The target is small ribosomal subunit protein bS20 from a Gemmatimonadota bacterium, and the binder is a 65-residue minibinder.

Target sequence: MPQIKSAKKRQRQTESRTLRNKEHRSQLRSAIKKVRGAATKDEATAALKQAEVLIDRAAGKNLIHRNAANRQKSRLHKAVTNKA
Starting binder, the first parent: MRRLRRRYRRLFRRAAGGREELVDQALDAGDIGDDEEWDEVLAEARDNPRLVRLIRAYRRRVRAA

Predicted starting complex, target first:
């Protein structure tokens, strides 16, 4: 009986964590899209600051590997640099 | 997603002919990419038809998951 209660607690924690991670990934994806879709370099630069915060948080939570986070930030900086 | 990602990492490495940056870029597109991330890696891989086919297949599998 104690093992059954522990497994139920683990299942609820896993489901809650999965939902939060899905929401975080969606927020991250939206922030990246805003950077790439910005009409001006000034708008893209502001959006980049937000995206970097979310990318760093994702790496800190191990949602993405640190190396992947660094690559994504580098790609986004290039995208901003290429804006007219 | 980990099994799909690991399978495609092996496939990408085999097709990429030592171009590890393309392998990384394709996997990154699957992790958090929007449509422009996918289009960028496809453009970078355009001279390698086998890799292009694998990236397109991976994109479809990631969307279905």

All structures and binding outcomes here come from a structure prediction model; nothing was measured in a lab.

### E37K + E40G

Versus the parent, the E37K + E40G variant is probably the weaker binder, so the parent stays. Both positions are on the binder's helix 3. In the parent, Glu37 forms a salt bridge with the target's Arg36 and a hydrogen bond to its Gln72, while Glu40 forms a second salt bridge with Arg36. Neither Lys37 nor Gly40 gets a reliable position in the model. A likely reason is charge: one acid becomes a base and the other disappears, right beside a target arginine. The pair can't be split into separate effects.

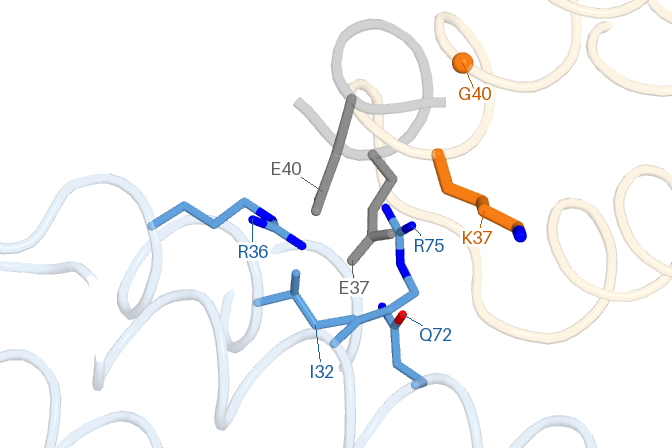
Close-up of E37K + E40G, with the old side chains in gray, the new ones in orange, and the target's Ile32, Arg36, Gln72 and Arg75 in blue. Dashes in these pictures mark polar contacts in a single prediction; the description keeps to bonds found in a majority of the models.

### E36K + E37I

Consider E36K + E37I. Relative to the parent, the predicted affinity of this binder for the target is lowered, and the parent is kept. Glu36 starts helix 3 of the binder and rests against the target's Arg36, next to Glu37 with its salt bridge and hydrogen bond. In the variant, the model can't settle either new side chain. Losing two negative charges near Arg36 probably hurts, though the test doesn't say which mutation matters more.

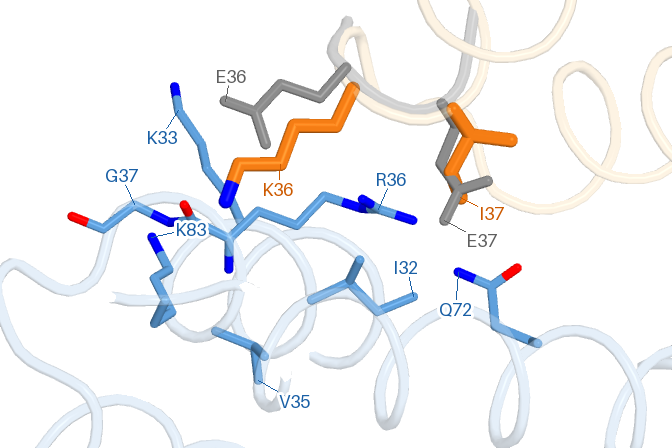
Close-up of E36K + E37I, laid onto the parent's pose, with the target's Ile32, Lys33, Arg36 and Gln72 among the residues drawn.

### E40R

Regarding the target, the E40R variant is predicted to be a better binder than the parent, and it becomes the new parent. This one is awkward to explain. Glu40, on the binder's helix 3, had a salt bridge with the target's Arg36; Arg40 instead puts a like charge near that same residue. The binder's Arg5 also now sits close to the target's Arg71, another pairing of like charges. On contacts alone you would expect the opposite result, so the reason stays open.

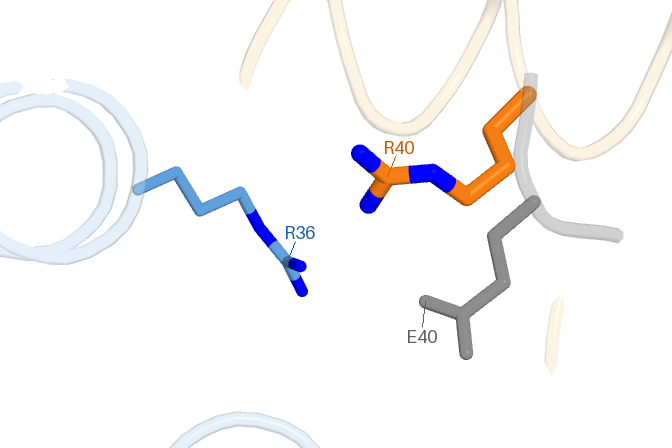
Close-up of E40R, with the target's Arg36.

### I32V + D34N

So here's the deal with the I32V + D34N variant: it is predicted to bind the target better, and both mutations carry forward. Ile32, at the end of the binder's helix 2, touches the target's Leu28, Ile32, Ile64 and Gln72. Val32 keeps all of those except Ile64. In the loop that follows, Asp34 and Asn34 both make only slight contact with the target, and Asn34 no longer reaches Arg36. Nothing in these contacts accounts for the gain, and the two mutations can't be credited separately.

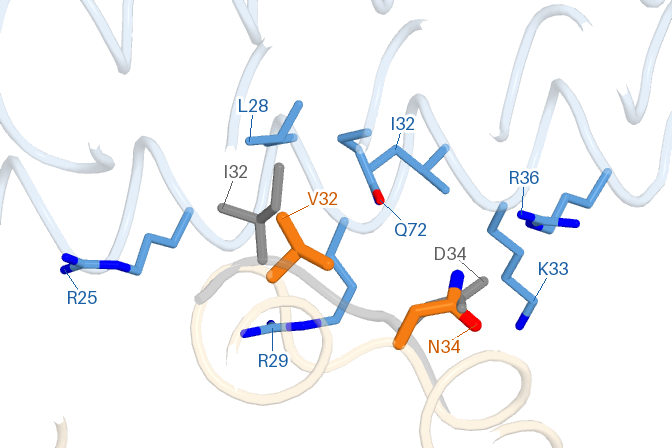
Close-up of I32V + D34N, with the target's Leu28, Arg29, Ile32, Lys33, Arg36 and Gln72 among the residues drawn.

### E37P

Computed for E37P: much weaker binding to the target. The parent stays. In the current parent, Glu37 on the binder's helix 3 holds a salt bridge with the target's Arg36. Proline has no charge to offer in return, and the model gives Pro37 no trustworthy placement. Proline also tends to disrupt helices, so the damage may go beyond the lost salt bridge.

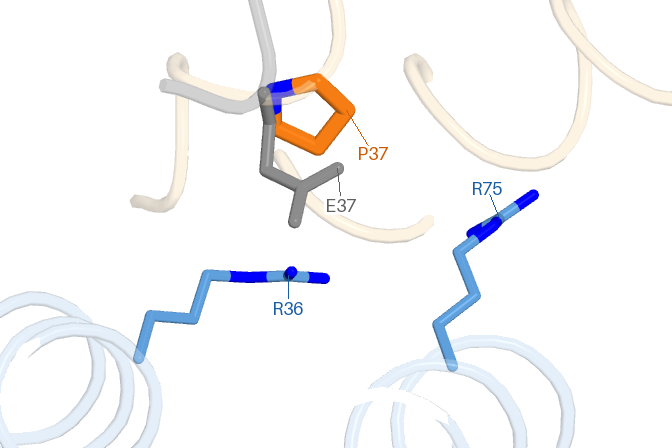
Close-up of E37P, laid onto the parent's pose, with the target's Arg36 and Arg75.

### Q25H

Versus the parent, the Q25H variant is probably the stronger binder, and His25 joins the parent. Position 25 is on the binder's helix 2, where Gln25 has only a slight contact with the target's Arg75. His25 rests firmly against that arginine. Aromatic rings often pair well with arginine side chains, which is a plausible reason for the predicted gain.

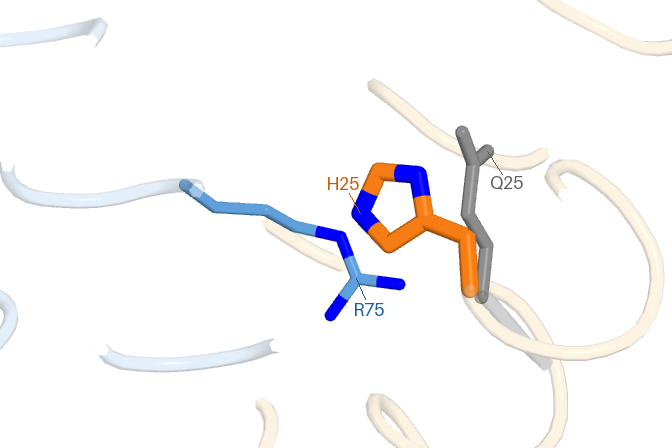
Close-up of Q25H, with the target's Arg75.

### E37Q

Consider E37Q. Relative to the parent, the predicted affinity of this binder for the target is lowered by a wide margin, so Glu37 stays. Glutamine is nearly the same size as glutamate but carries no charge. The salt bridge with the target's Arg36 goes, and a hydrogen bond to the target's Gln72 takes its place. Elsewhere, the binder's His25 and Arg40 lose their contacts with the target's Arg75 and Arg36, and Arg5 is no longer close to Arg71. The likely lesson is that the negative charge matters here, and a neutral hydrogen bond doesn't replace it.

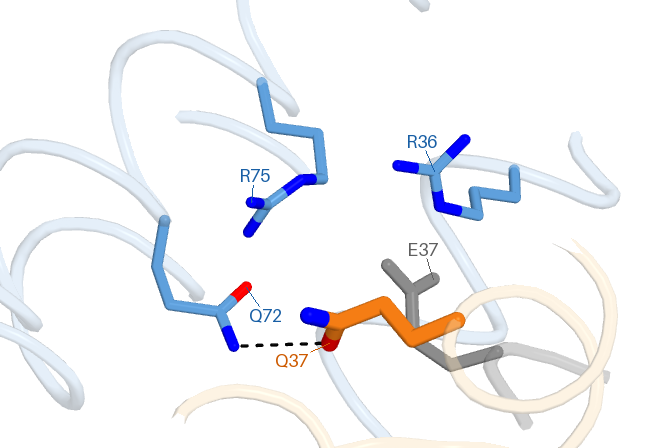
Close-up of E37Q, with the target's Arg36, Gln72 and Arg75.

### D28W

Regarding the target, the D28W variant is predicted to be a far worse binder than the parent, which is retained. Asp28, on the binder's helix 2, forms salt bridges with two target arginines, Arg71 and Arg75, and also lies against Arg75. Trp28 is large, aromatic and uncharged, and the model finds no convincing place for it. Aromatic contact with arginine can be favorable, but here it probably can't make up for the missing negative charge.

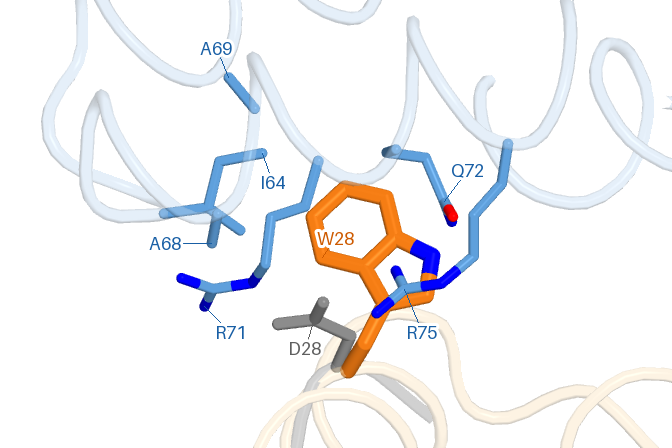
Close-up of D28W, laid onto the parent's pose, with the target's Ile64, Ala68, Arg71, Gln72 and Arg75 among the residues drawn.

### R5L + G33F

So here's the deal with the R5L + G33F variant: it is predicted to bind the target far worse, and neither mutation is kept. Arg5, on the binder's helix 1, is near the target's Arg71, a like charge. Gly33, in the loop after helix 2, makes a hydrogen bond through its backbone to the target's Arg29. Both replacements are poorly resolved in the model. Removing a like charge might be expected to help, so the bulky Phe33 is a reasonable suspect, but this pair alone can't prove it.

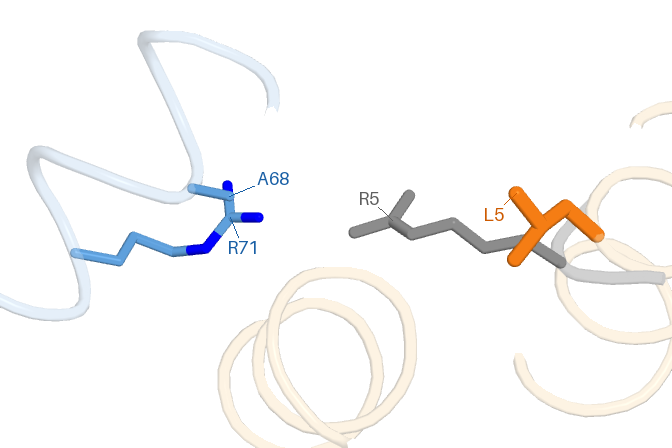
Close-up of R5L from the R5L + G33F variant, laid onto the parent's pose, with the target's Ala68 and Arg71.

### V32Y

Computed for V32Y: much weaker binding to the target. The parent keeps Val32. This residue, at the end of the binder's helix 2, nestles against the target's Leu28 and Ile32, a small greasy contact. Tyr32 is much larger and brings a polar hydroxyl, and its position in the model is unreliable. Size is the likely problem: what suits a compact valine may have no room for a tyrosine.

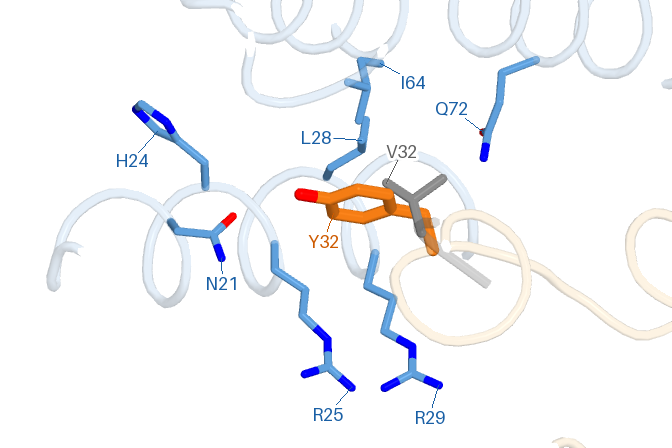
Close-up of V32Y, with the target's Leu28, Arg29, Ile64 and Gln72 among the residues drawn.

### E37D

Versus the parent, the E37D variant is probably the weaker binder, so Glu37 stays again. Aspartate keeps the negative charge, and the salt bridge with the target's Arg36 survives. What changes is the surroundings: the binder's His25 and Arg40 lose their contacts with the target's Arg75 and Arg36, while Arg5 gains one with the target's His65. Aspartate is one carbon shorter, so length probably matters at this position as well as charge.

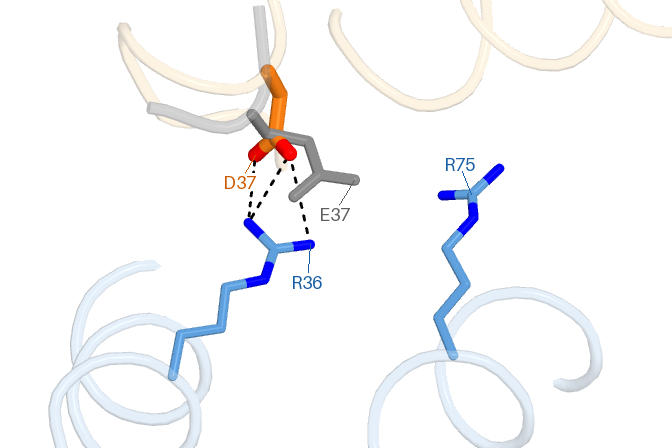
Close-up of E37D, with the target's Arg36 and Arg75.

### G33N

Consider G33N. Relative to the parent, the predicted affinity of this binder for the target is lowered, and Gly33 remains. This is the loop position seen earlier alongside R5L, now tested alone. The backbone hydrogen bond from Gly33 to the target's Arg29 disappears, and Asn33 is left with only a slight contact to that residue. Glycine has no side chain, so adding one probably disturbs a close approach of the loop.

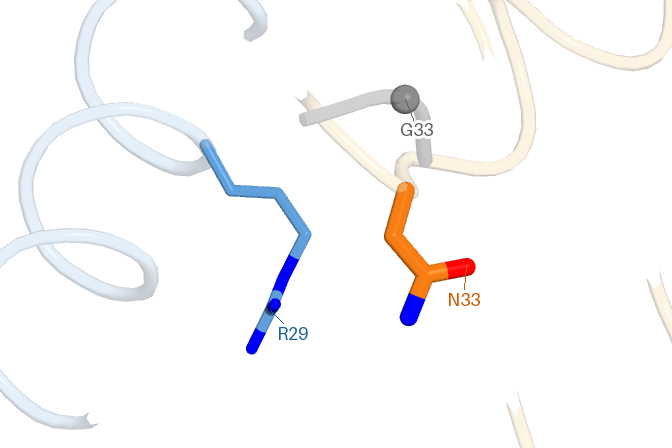
Close-up of G33N, with the target's Arg29.

### D28S

Regarding the target, the D28S variant is predicted to be a far worse binder than the parent, and Asp28 is kept. Serine is small and polar but uncharged, so it can't form the salt bridges that Asp28 makes with the target's Arg71 and Arg75. Its modelled position isn't dependable either. Since a large replacement and a small one both fail here, the missing charge is the likeliest common cause.

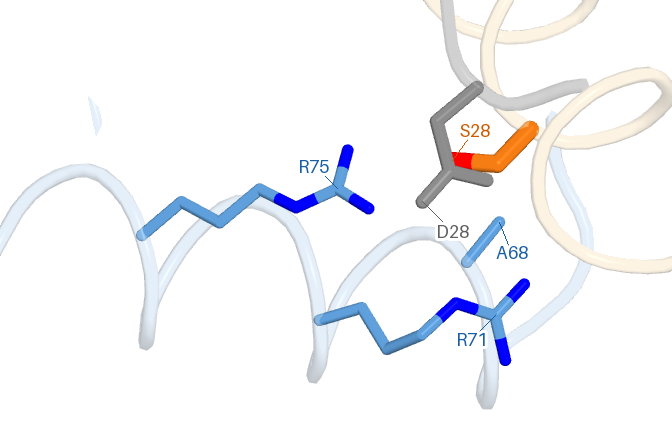
Close-up of D28S, with the target's Ala68, Arg71 and Arg75.

### V32L + E37F

So here's the deal with the V32L + E37F variant: it is predicted to bind the target far worse, and the parent is unchanged. Val32 contacts the target's Leu28 and Ile32, and Glu37 holds the salt bridge with Arg36. Neither Leu32 nor Phe37 is placed with any certainty. Phe37 can't form a salt bridge, which fits the other losses at that position. Leucine is greasy like valine, and its own share of the damage can't be read from this pair.

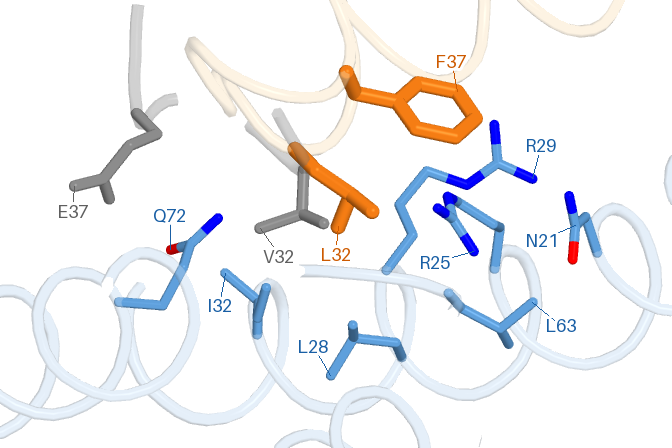
Close-up of V32L + E37F, with the target's Arg25, Leu28, Arg29, Ile32 and Gln72 among the residues drawn.

### R40L

Computed for R40L: tighter binding to the target. Leu40 goes into the parent. Arg40, on the binder's helix 3, lies against the target's Arg36 despite the like charge. Leu40 keeps the contact and drops the charge, which probably removes some repulsion. Other contacts appear too: the binder's Asp28 with the target's Ala68, Asn34 with Ile32, and Glu36 with Lys33.

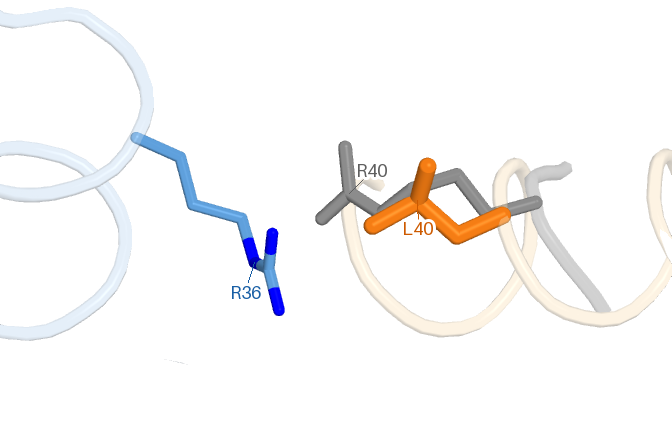
Close-up of R40L, with the target's Arg36.

### D24N + E37G

Versus the parent, the D24N + E37G variant is probably a much weaker binder, and both original residues stay. Asp24, on the binder's helix 2, rests against the target's Arg71, and Glu37 has its salt bridge with Arg36. The model is unsure where either replacement sits. Two negative charges facing target arginines are lost together, a likely cause, but D24N is never tested alone, so its share is unknown.

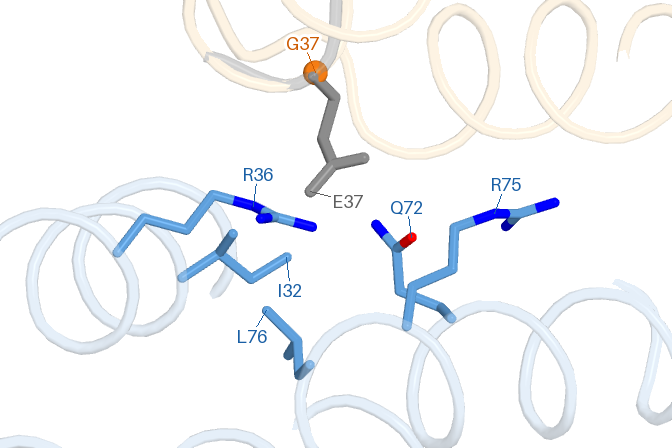
Close-up of E37G from the D24N + E37G variant, laid onto the parent's pose, with the target's Ile32, Arg36, Gln72, Arg75 and Leu76.

### N34D

Consider N34D. Relative to the parent, the predicted affinity of this binder for the target is neither raised nor lowered, so the parent keeps Asn34. The contacts do shift. Asn34's side chain hydrogen-bonds to the backbone of the target's Arg29 and touches Arg29 and Ile32; Asp34 instead forms a salt bridge with Arg36 and lies against Lys33. Gly33 and Glu37 gain hydrogen bonds to the target's Arg29 and Gln72, while Val32 loses its contacts with Arg29 and Glu36 its contact with Lys33. Gains and losses probably cancel.

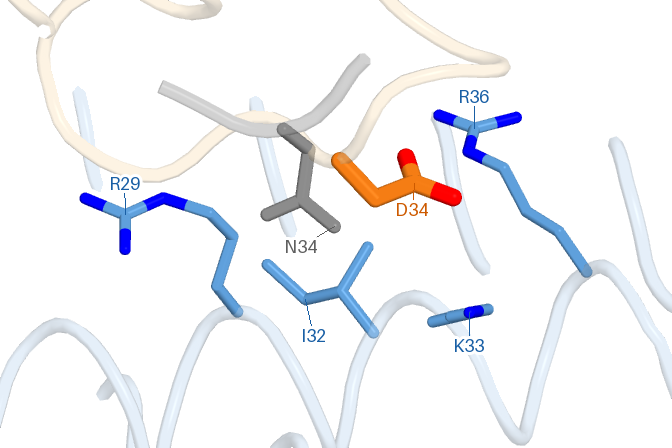
Close-up of N34D, with the target's Arg29, Ile32, Lys33 and Arg36.

### The final design

The last parent is the overall best, and it is predicted to bind far better than the starting design. It differs at four positions: His25, Val32, Asn34 and Leu40.

Final binder: MRRLRRRYRRLFRRAAGGREELVDHALDAGDVGNDEEWDLVLAEARDNPRLVRLIRAYRRRVRAA

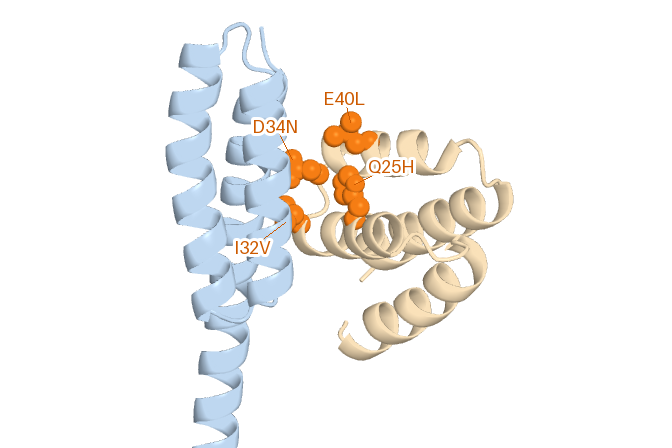
The whole final complex, with the target in pale blue, the binder in pale orange, and the side chains that differ from the start as orange spheres.

### What this target wants from a binder

The target's face is rich in arginine, and the predictions favor a binder that meets it with well-placed acids. Asp28 is the clearest case: it pairs with Arg71 and Arg75, and neither tryptophan nor serine stands in for it. Glu37, facing Arg36, is just as firm. Proline, glutamine and aspartate each do worse there on their own, so both the charge and the length of glutamate seem to count. Asp24 may matter too, but its only test came with a change at 37.

More acid isn't always better, though. At position 40, the predictions favor arginine over glutamate, and then leucine over arginine, so a greasy side chain beside Arg36 works well there. At position 25, histidine against Arg75 is favored over glutamine.

Position 32 seems to want something small and greasy against Leu28 and Ile32. Tyrosine is predicted to be far worse; valine's edge over isoleucine is less certain, because it arrived together with D34N. Keep glycine at 33, where asparagine alone already costs predicted affinity. Position 34 is more forgiving, with asparagine and aspartate about equal in the final background.

So the things to avoid are neutral replacements at 28 and 37, bulk at 32, and any side chain at 33.